# A nanobody against an Alteromonas HNH endonuclease

The target was an HNH endonuclease family protein from Alteromonas, possibly a single domain of it.

Target sequence: MLILTSNIPVEFKSDRGCQVAVGEWYDPYSGETFTDSTELDLDHIVPLKFAHGHGGDRWSRDKRQTFANDFENLLLVKASLNRQKGAKGLDEWLPPNHAYRCEYIERFMDVIEKYGLLFIPNEKRVINRMQKACTGLAHEV

The binder was a 113-residue nanobody, numbered here sequentially along its chain rather than by an antibody scheme.

Starting sequence: EVQLVESGGGVVQPGGSLRLSCVASRIIVSIHQMAWYRQTPGNQRDWLATIISIGLIQYADSVKGRFTVSRDNAKNTVYLQMNSLRPEDTALYYCRDYTTGYWGQGTLVTVSS

The two are predicted to dock like this:
Amino acid sequence: MLILTSNIPVEFKSDRGCQVAVGEWYDPYSGETFTDSTELDLDHIVPLKFAHGHGGDRWSRDKRQTFANDFENLLLVKASLNRQKGAKGLDEWLPPNHAYRCEYIERFMDVIEKYGLLFIPNEKRVINRMQKACTGLAHEV
Amino acid sequence: EVQLVESGGGVVQPGGSLRLSCVASRIIVSIHQMAWYRQTPGNQRDWLATIISIGLIQYADSVKGRFTVSRDNAKNTVYLQMNSLRPEDTALYYCRDYTTGYWGQGTLVTVSS
Repeated sequence: MLILTSNIPVEFKSDRGCQVAVGEWYDPYSGETFTDSTELDLDHIVPLKFAHGHGGDRWSRDKRQTFANDFENLLLVKASLNRQKGAKGLDEWLPPNHAYRCEYIERFMDVIEKYGLLFIPNEKRVINRMQKACTGLAHEV
Repeated sequence: EVQLVESGGGVVQPGGSLRLSCVASRIIVSIHQMAWYRQTPGNQRDWLATIISIGLIQYADSVKGRFTVSRDNAKNTVYLQMNSLRPEDTALYYCRDYTTGYWGQGTLVTVSS
């Protein structure tokens, strides 16, 4: 059973946690659809440990809680890929589903900006290159 | 290709209500993660609400208690019910499929006397 952490008002709290009537969940990291919710995790796009190492260590408890529960930083994904990702940044891991990579980068960077997190210079150079490549792909669509 | 089409926008007086629709093609909204955003001229798009595929919903503080997200799976549609509208709610409203990254074209809501 998928375990969800929520400090948010949820209309499905008494629901058995899954939309059993549908029985399907799409995972953008793999590009696969799952019928077994135990194969899915709620992933922090910018991982908690990554944030801690990139400026989040100075956050108040309230800001840490806000970050942990922010749906702009949460995505339901294949559990095994979430474990493979771990606390890796953009220069270390990208989703194997190539069609999702540019959206993943965009959401990662949006969260970084929202919370004032910092990259080290080497990371920043790599990420700027990735973002530039994604802008070109978006124009081709 | 994924298409998201918003509708239901219009002109409404302060205190009024509108219901926006986002009809999707080439995806199934019940198994995707969907969000609503809005944008005023000269500003970034503001997040309003997200519904995760298992039905969990989060709202931005600015709209919590006034806006409600729902889905109609038979119509492949996500809704935004907007109540107690204020002039500052005037914006172009977008739905977004977080799972694919696609945006709709937007529907205009104007709240004015």

The target's site spanned strands (including Y26, L42 and L74 to L76), loops (including F12, E24, F71 and E72) and helices (including Y100, E103 and R107). Nothing was measured in a lab: every structure and effect was a computed prediction. Each mutant was made from the best design so far, called the parent, and compared with it. All mutations were in the binder.

## CDR1 and CDR2

The first mutant, L56R, replaced a CDR2 leucine with a long, positive side chain. The starting design had no reliably placed complex, so L56 had no known contacts. Predicted affinity was lower than the parent's. The mutant could not be placed reliably either, leaving no structural explanation.

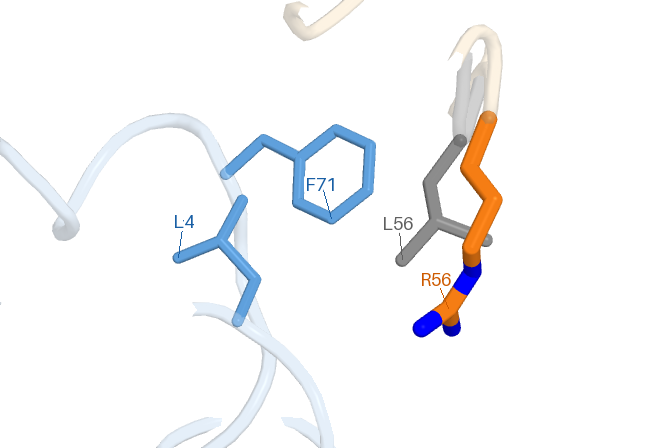
L56R near target L4 and F71, with the old binder laid onto the new pose, the old side chain gray, the new one orange and target residues blue. Throughout, dashed lines are the polar contacts of just the one model drawn; some don't hold up in repeat predictions, and the text doesn't count them.

Q33Y put an aromatic ring in place of a CDR1 glutamine whose partners were likewise unknown. The predicted result was a loss of binding. The binder's position remained uncertain, so no particular contact could be blamed.

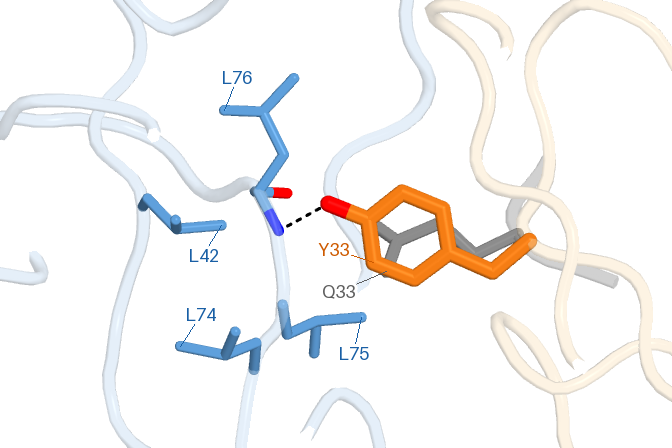
Q33Y with target L42, L74, L75 and L76.

L56K gave the still unplaced CDR2 leucine a flexible chain ending in an amine. Computed binding strength shrank, again without a trustworthy complex. Its agreement with L56R suggested that positive charge was unwelcome here, or that the leucine was missed.

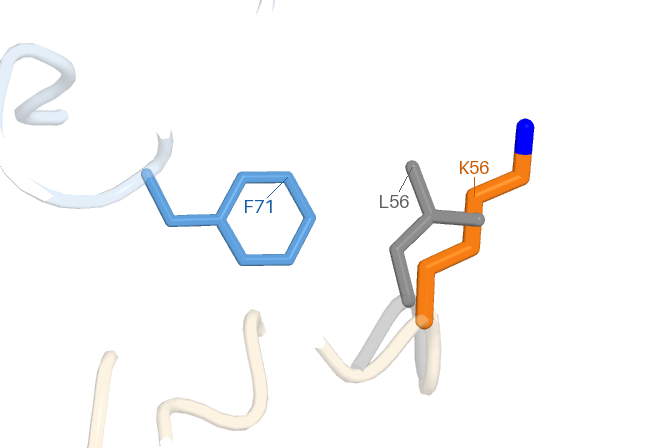
L56K near target F71, with the old binder laid onto the new pose.

I31A trimmed a CDR1 isoleucine, also without defined contacts, to a methyl group. The mutation was predicted to strengthen binding, and this mutant became the parent. The binder now had a credible position, in which A31 lay against target E24 and formed a backbone-to-backbone hydrogen bond with target Y26. Such a bond requires two main chains to come close, and the branched isoleucine may have kept them apart.

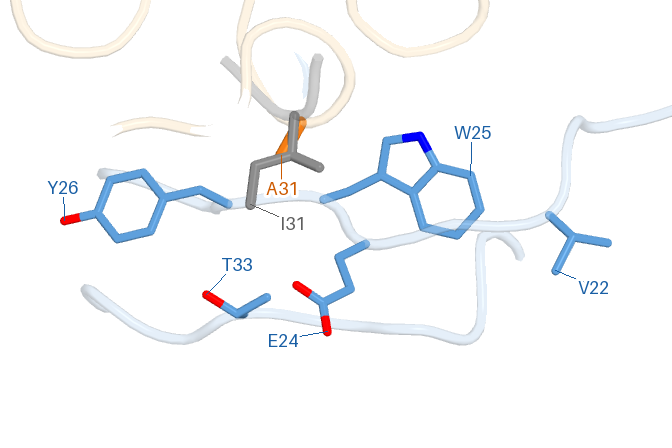
I31A with target E24, W25 and Y26.

## CDR2 and the surface around target F71

L56T shortened the leucine, which in this parent rested on target V10 and F71, and added a hydroxyl. Modelled affinity fell below the parent's. T56 only grazed target F12, and was probably too short and polar to cover the hydrophobic surface that leucine had reached.

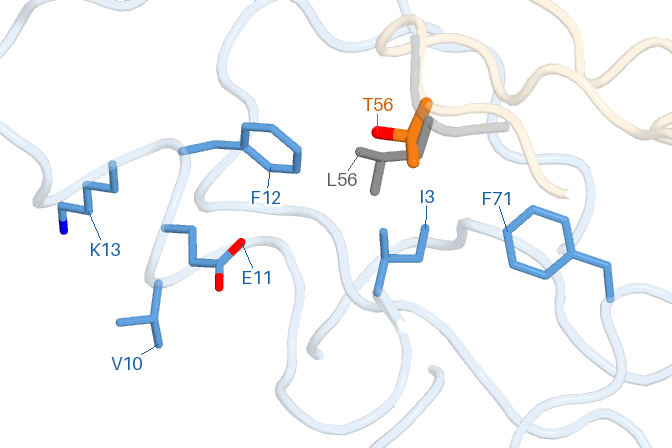
L56T with target V10, F12 and F71.

L56N offered a polar amide of roughly leucine's size to the same target residues, V10 and F71. A loss of binding was predicted, and the complex became uncertain. Since arginine, lysine, threonine and asparagine had all fared worse, the simplest inference was that position 56 needed a nonpolar side chain.

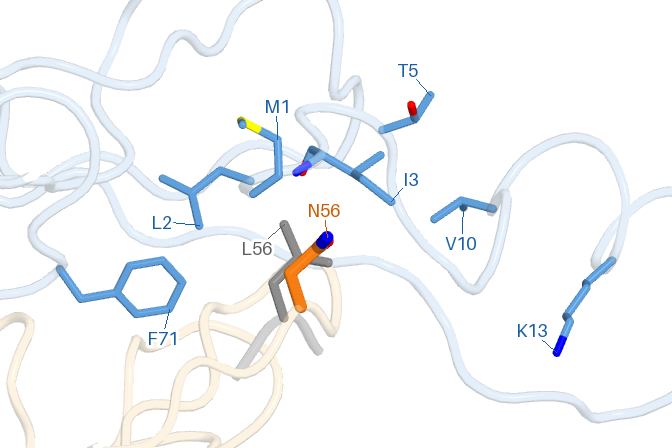
L56N with target V10, K13 and F71.

I57D placed a negative charge on the next CDR2 residue, which only brushed target F71. Predicted binding strength held about level, and the parent was kept. D57 brushed F71 too. Binder I52 lost its contact with target F71 and I54 its contact with target W25, while binder T100 settled against target Y26. Position 57 was probably peripheral enough to tolerate a charge.

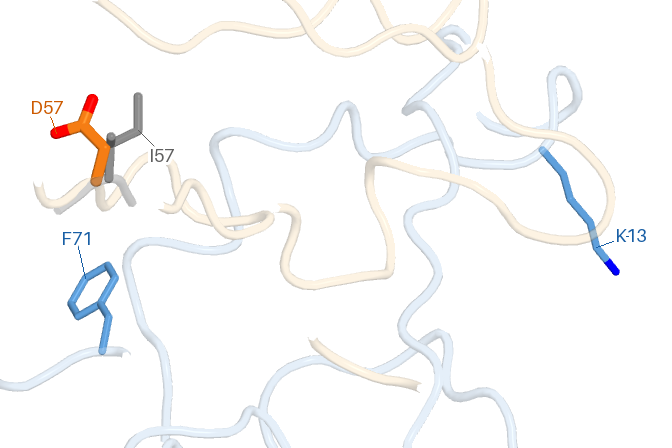
I57D with target K13 and F71.

## CDR3 beside target E72 and R107

Y98L exchanged a CDR3 tyrosine for a smaller, aliphatic residue. Y98 had lain against target E72 and R107, hydrogen bonding to the backbone of E72 and, through its own backbone, to R107. The mutation left predicted binding much as it was and was not kept. In a shifted pose, L98 retained both R107 interactions but lost E72. Binder A31 gained contact with target W25, and binder R96 no longer sat near the like-charged R107. These changes may have balanced, and the tyrosine ring appeared dispensable.

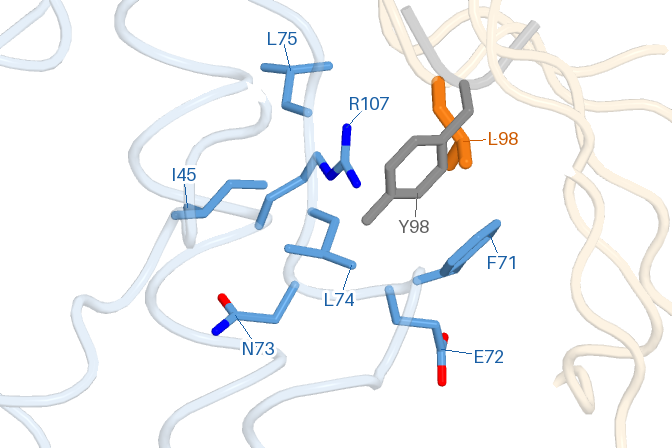
Y98L with target E72, L75 and R107.

Y98R put a positive charge in place of the same tyrosine between target E72 and R107. Predicted affinity was far lower than the parent's, and no dependable complex emerged. Although E72 might have offered a salt bridge, repulsion from R107 or the cost of burying a charge plausibly mattered more.

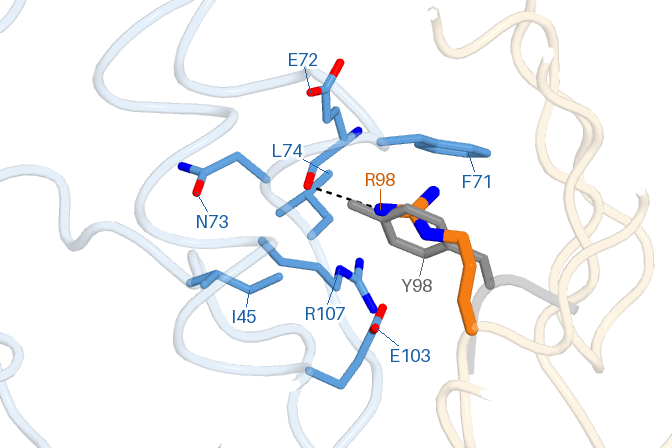
Y98R with target E72, E103 and R107.

## The hydrophobic patch and its CDR3 border

I52N made a polar residue of the CDR2 isoleucine that sat against target L42 and F71. The expected result was a loss of binding, and the binder could no longer be placed with confidence. An amide pressed against leucine and phenylalanine gives up water without gaining hydrogen bonds, which was the likely cost.

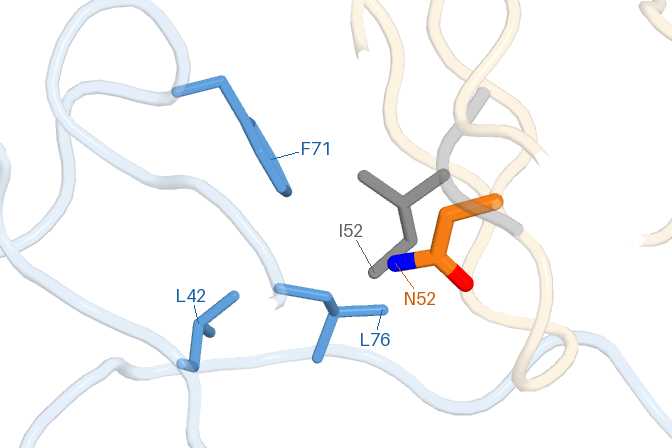
I52N with target L42, F71 and L76.

Q33F introduced a rigid ring at the CDR1 glutamine, which touched target L75 and hydrogen bonded to the backbone of target L74 and L76. Computed binding strength shrank, and the pose became unreliable. Despite the surrounding leucines, a ring may have been too bulky so near the target's main chain, a reading that also fitted Q33Y.

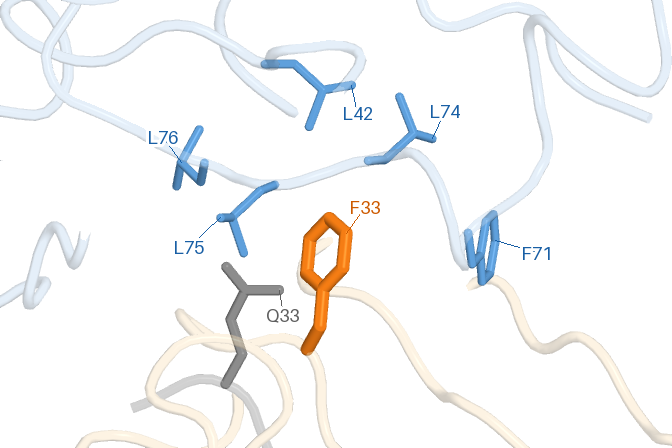
Q33F with target L74, L75 and L76.

D97W swapped a CDR3 aspartate, in only marginal contact with target R107, for tryptophan. The mutation was predicted to weaken binding and left no well-defined complex. So slight an original contact did not explain the loss, though the large ring might have disturbed the loop's shape.

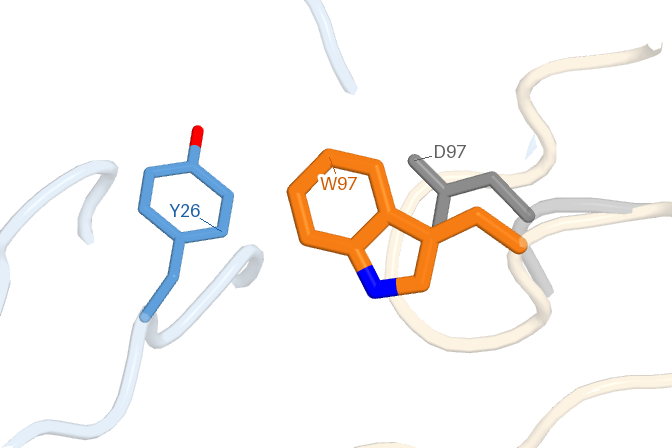
D97W near target Y26.

T100M lengthened a CDR3 threonine that only skimmed target Y26, E103 and R107. Modelled affinity rose above the parent's, and the mutation was carried forward alongside I31A. Binder M100 nestled against target Y26 and Y100, while the backbone of binder T99 gained hydrogen bonds to target Y100 and R107. Methionine's flexible, sulfur-containing chain suits aromatic rings, and its extra reach probably helped seat the loop.

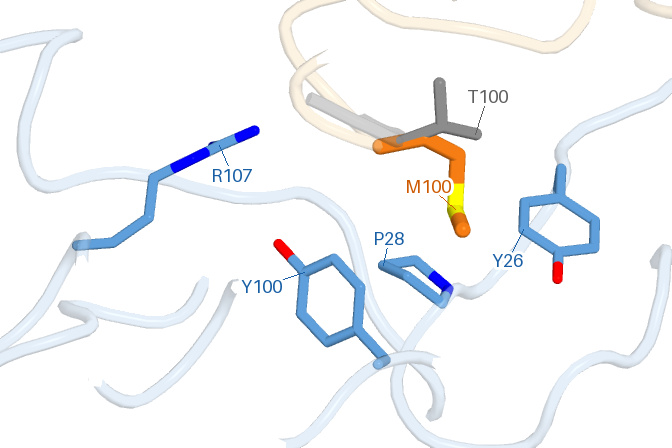
T100M with target Y26, P28, Y100 and R107.

Q33S shortened the glutamine, which in this parent touched target L75 and hydrogen bonded to the backbone of target L76. Essentially no change in binding was predicted, so the parent stayed. S33 made no consistent contact, and binder A31 and Y37 lost their interactions with target E24 and E72, respectively. The contacts did not explain this tolerance, but glutamine's own bonds seemed not to be essential.

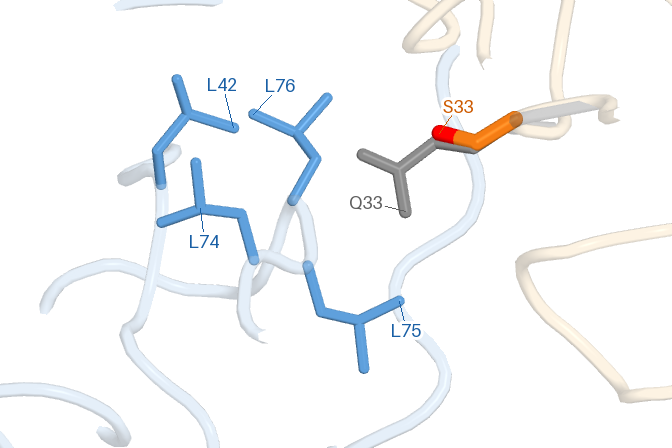
Q33S with target L42, L74, L75 and L76.

I52L moved the branch point of the side chain lying on target L42 and F71. Predicted binding strength grew, and this mutant became the parent. L52 kept both partners, and binder L56 gained contact with F71. Binder Q33 traded its interactions with target L75 and L76 for a hydrogen bond to the F71 backbone. Taken with I52N, this suggested that the position needed a hydrophobic residue, and that leucine's shape let its neighbors fit better.

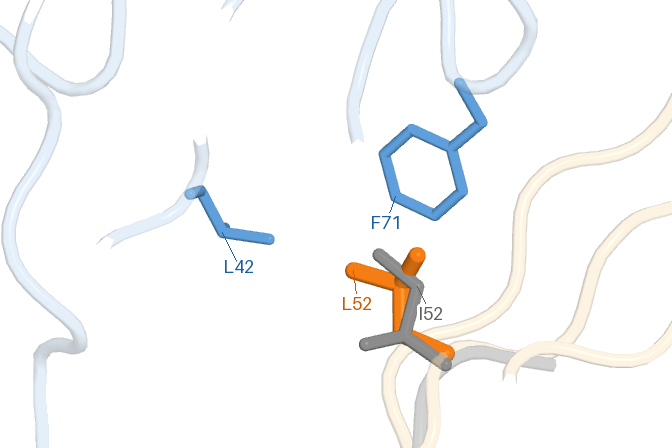
I52L with target L42 and F71.

## The target's helices and adjoining strand

R96Y removed the charge from an arginine at the base of CDR3, which formed a salt bridge with target E103 but also lay near target R107. The mutation was predicted to weaken binding greatly. Y96 still hydrogen bonded to E103, but the backbone bond from binder T99 to target Y100 disappeared. A neutral hydrogen bond was apparently a poor substitute for the ion pair, whose value seemed to outweigh any repulsion from R107.

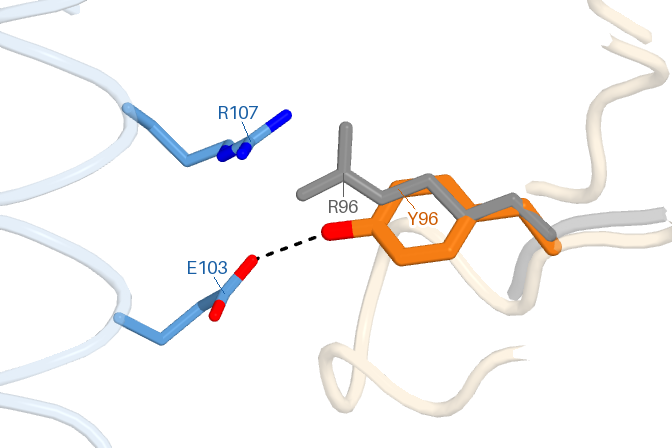
R96Y with target E103 and R107.

Y98M put a flexible, nonpolar chain in place of the tyrosine that contacted and hydrogen bonded to target E72 and R107. Computed affinity was higher than the parent's, and the mutation was kept. M98 preserved contact with E72 and the backbone bond to R107. Binder A31, Q33 and I54 gained contacts with target W25, L75 and L76, respectively, and binder R96 was no longer close to R107. Leucine had also eased that charge crowding without a predicted gain, albeit in an earlier parent. Methionine's advantage may have been that it stayed uncharged and slim while still reaching E72.

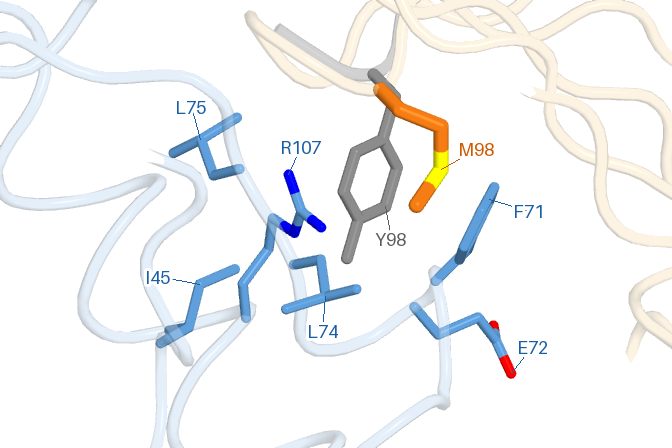
Y98M with target E72, L75 and R107.

Q33M replaced the glutamine, now touching target L75 and hydrogen bonded to the backbone of target L74, with a nonpolar chain of similar length. A large loss of binding was predicted. M33 lay against target L75 and L76, but the pose shifted. Binder Y37 and W47 gained contacts with target E72 and F71, while binder I54, L56 and Q58 lost interactions with target L76, F71 and N69, respectively. Binder R96 again approached target R107. Because serine had been tolerated, the missing hydrogen bond alone was an unlikely cause. More probably, methionine, like the aromatic residues, put nonpolar bulk where the target's backbone needed a polar partner or room for water.

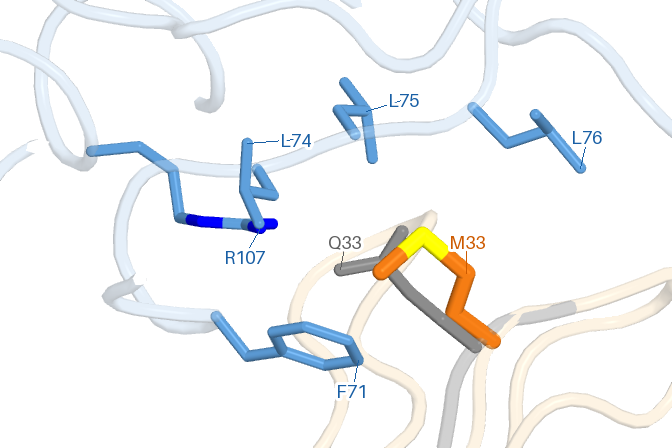
Q33M with target F71, L74, L75 and L76.

## What the target favored

The best design carried I31A, I52L, Y98M and T100M. It was predicted to bind far better than the starting nanobody, with a confidently modelled interface.

Final sequence: EVQLVESGGGVVQPGGSLRLSCVASRIIVSAHQMAWYRQTPGNQRDWLATILSIGLIQYADSVKGRFTVSRDNAKNTVYLQMNSLRPEDTALYYCRDMTMGYWGQGTLVTVSS

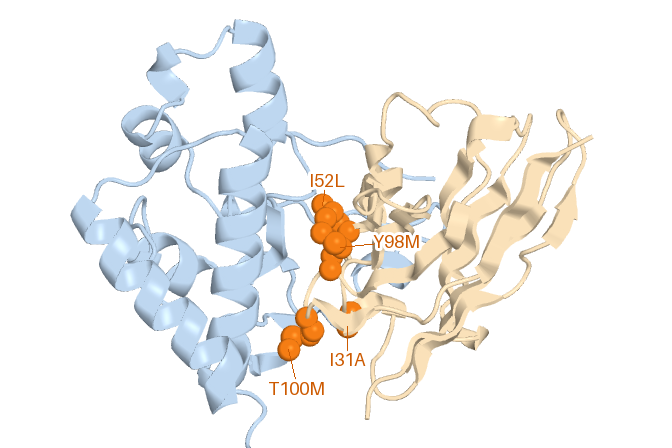
The final complex, with the target pale blue, the binder pale orange and the side chains that differ from the start as orange spheres.

The predictions favored a small residue at binder position 31, allowing a backbone bond to target Y26. They favored leucines at binder positions 52 and 56 around target F71, a ring also contacted by binder T50 and Q58. In CDR3, they favored arginine at 96 to pair with target E103, methionine at 98 beside target E72, and methionine at 100 against the target's Y26 and Y100. Binder position 33 did best with glutamine or serine, and position 57 tolerated a charge.

The changes to avoid, by the same predictions, were polar or charged residues at 56, a polar amide at 52, aromatic or long nonpolar side chains at 33, tryptophan at 97, positive charge at 98 and loss of the salt bridge at 96.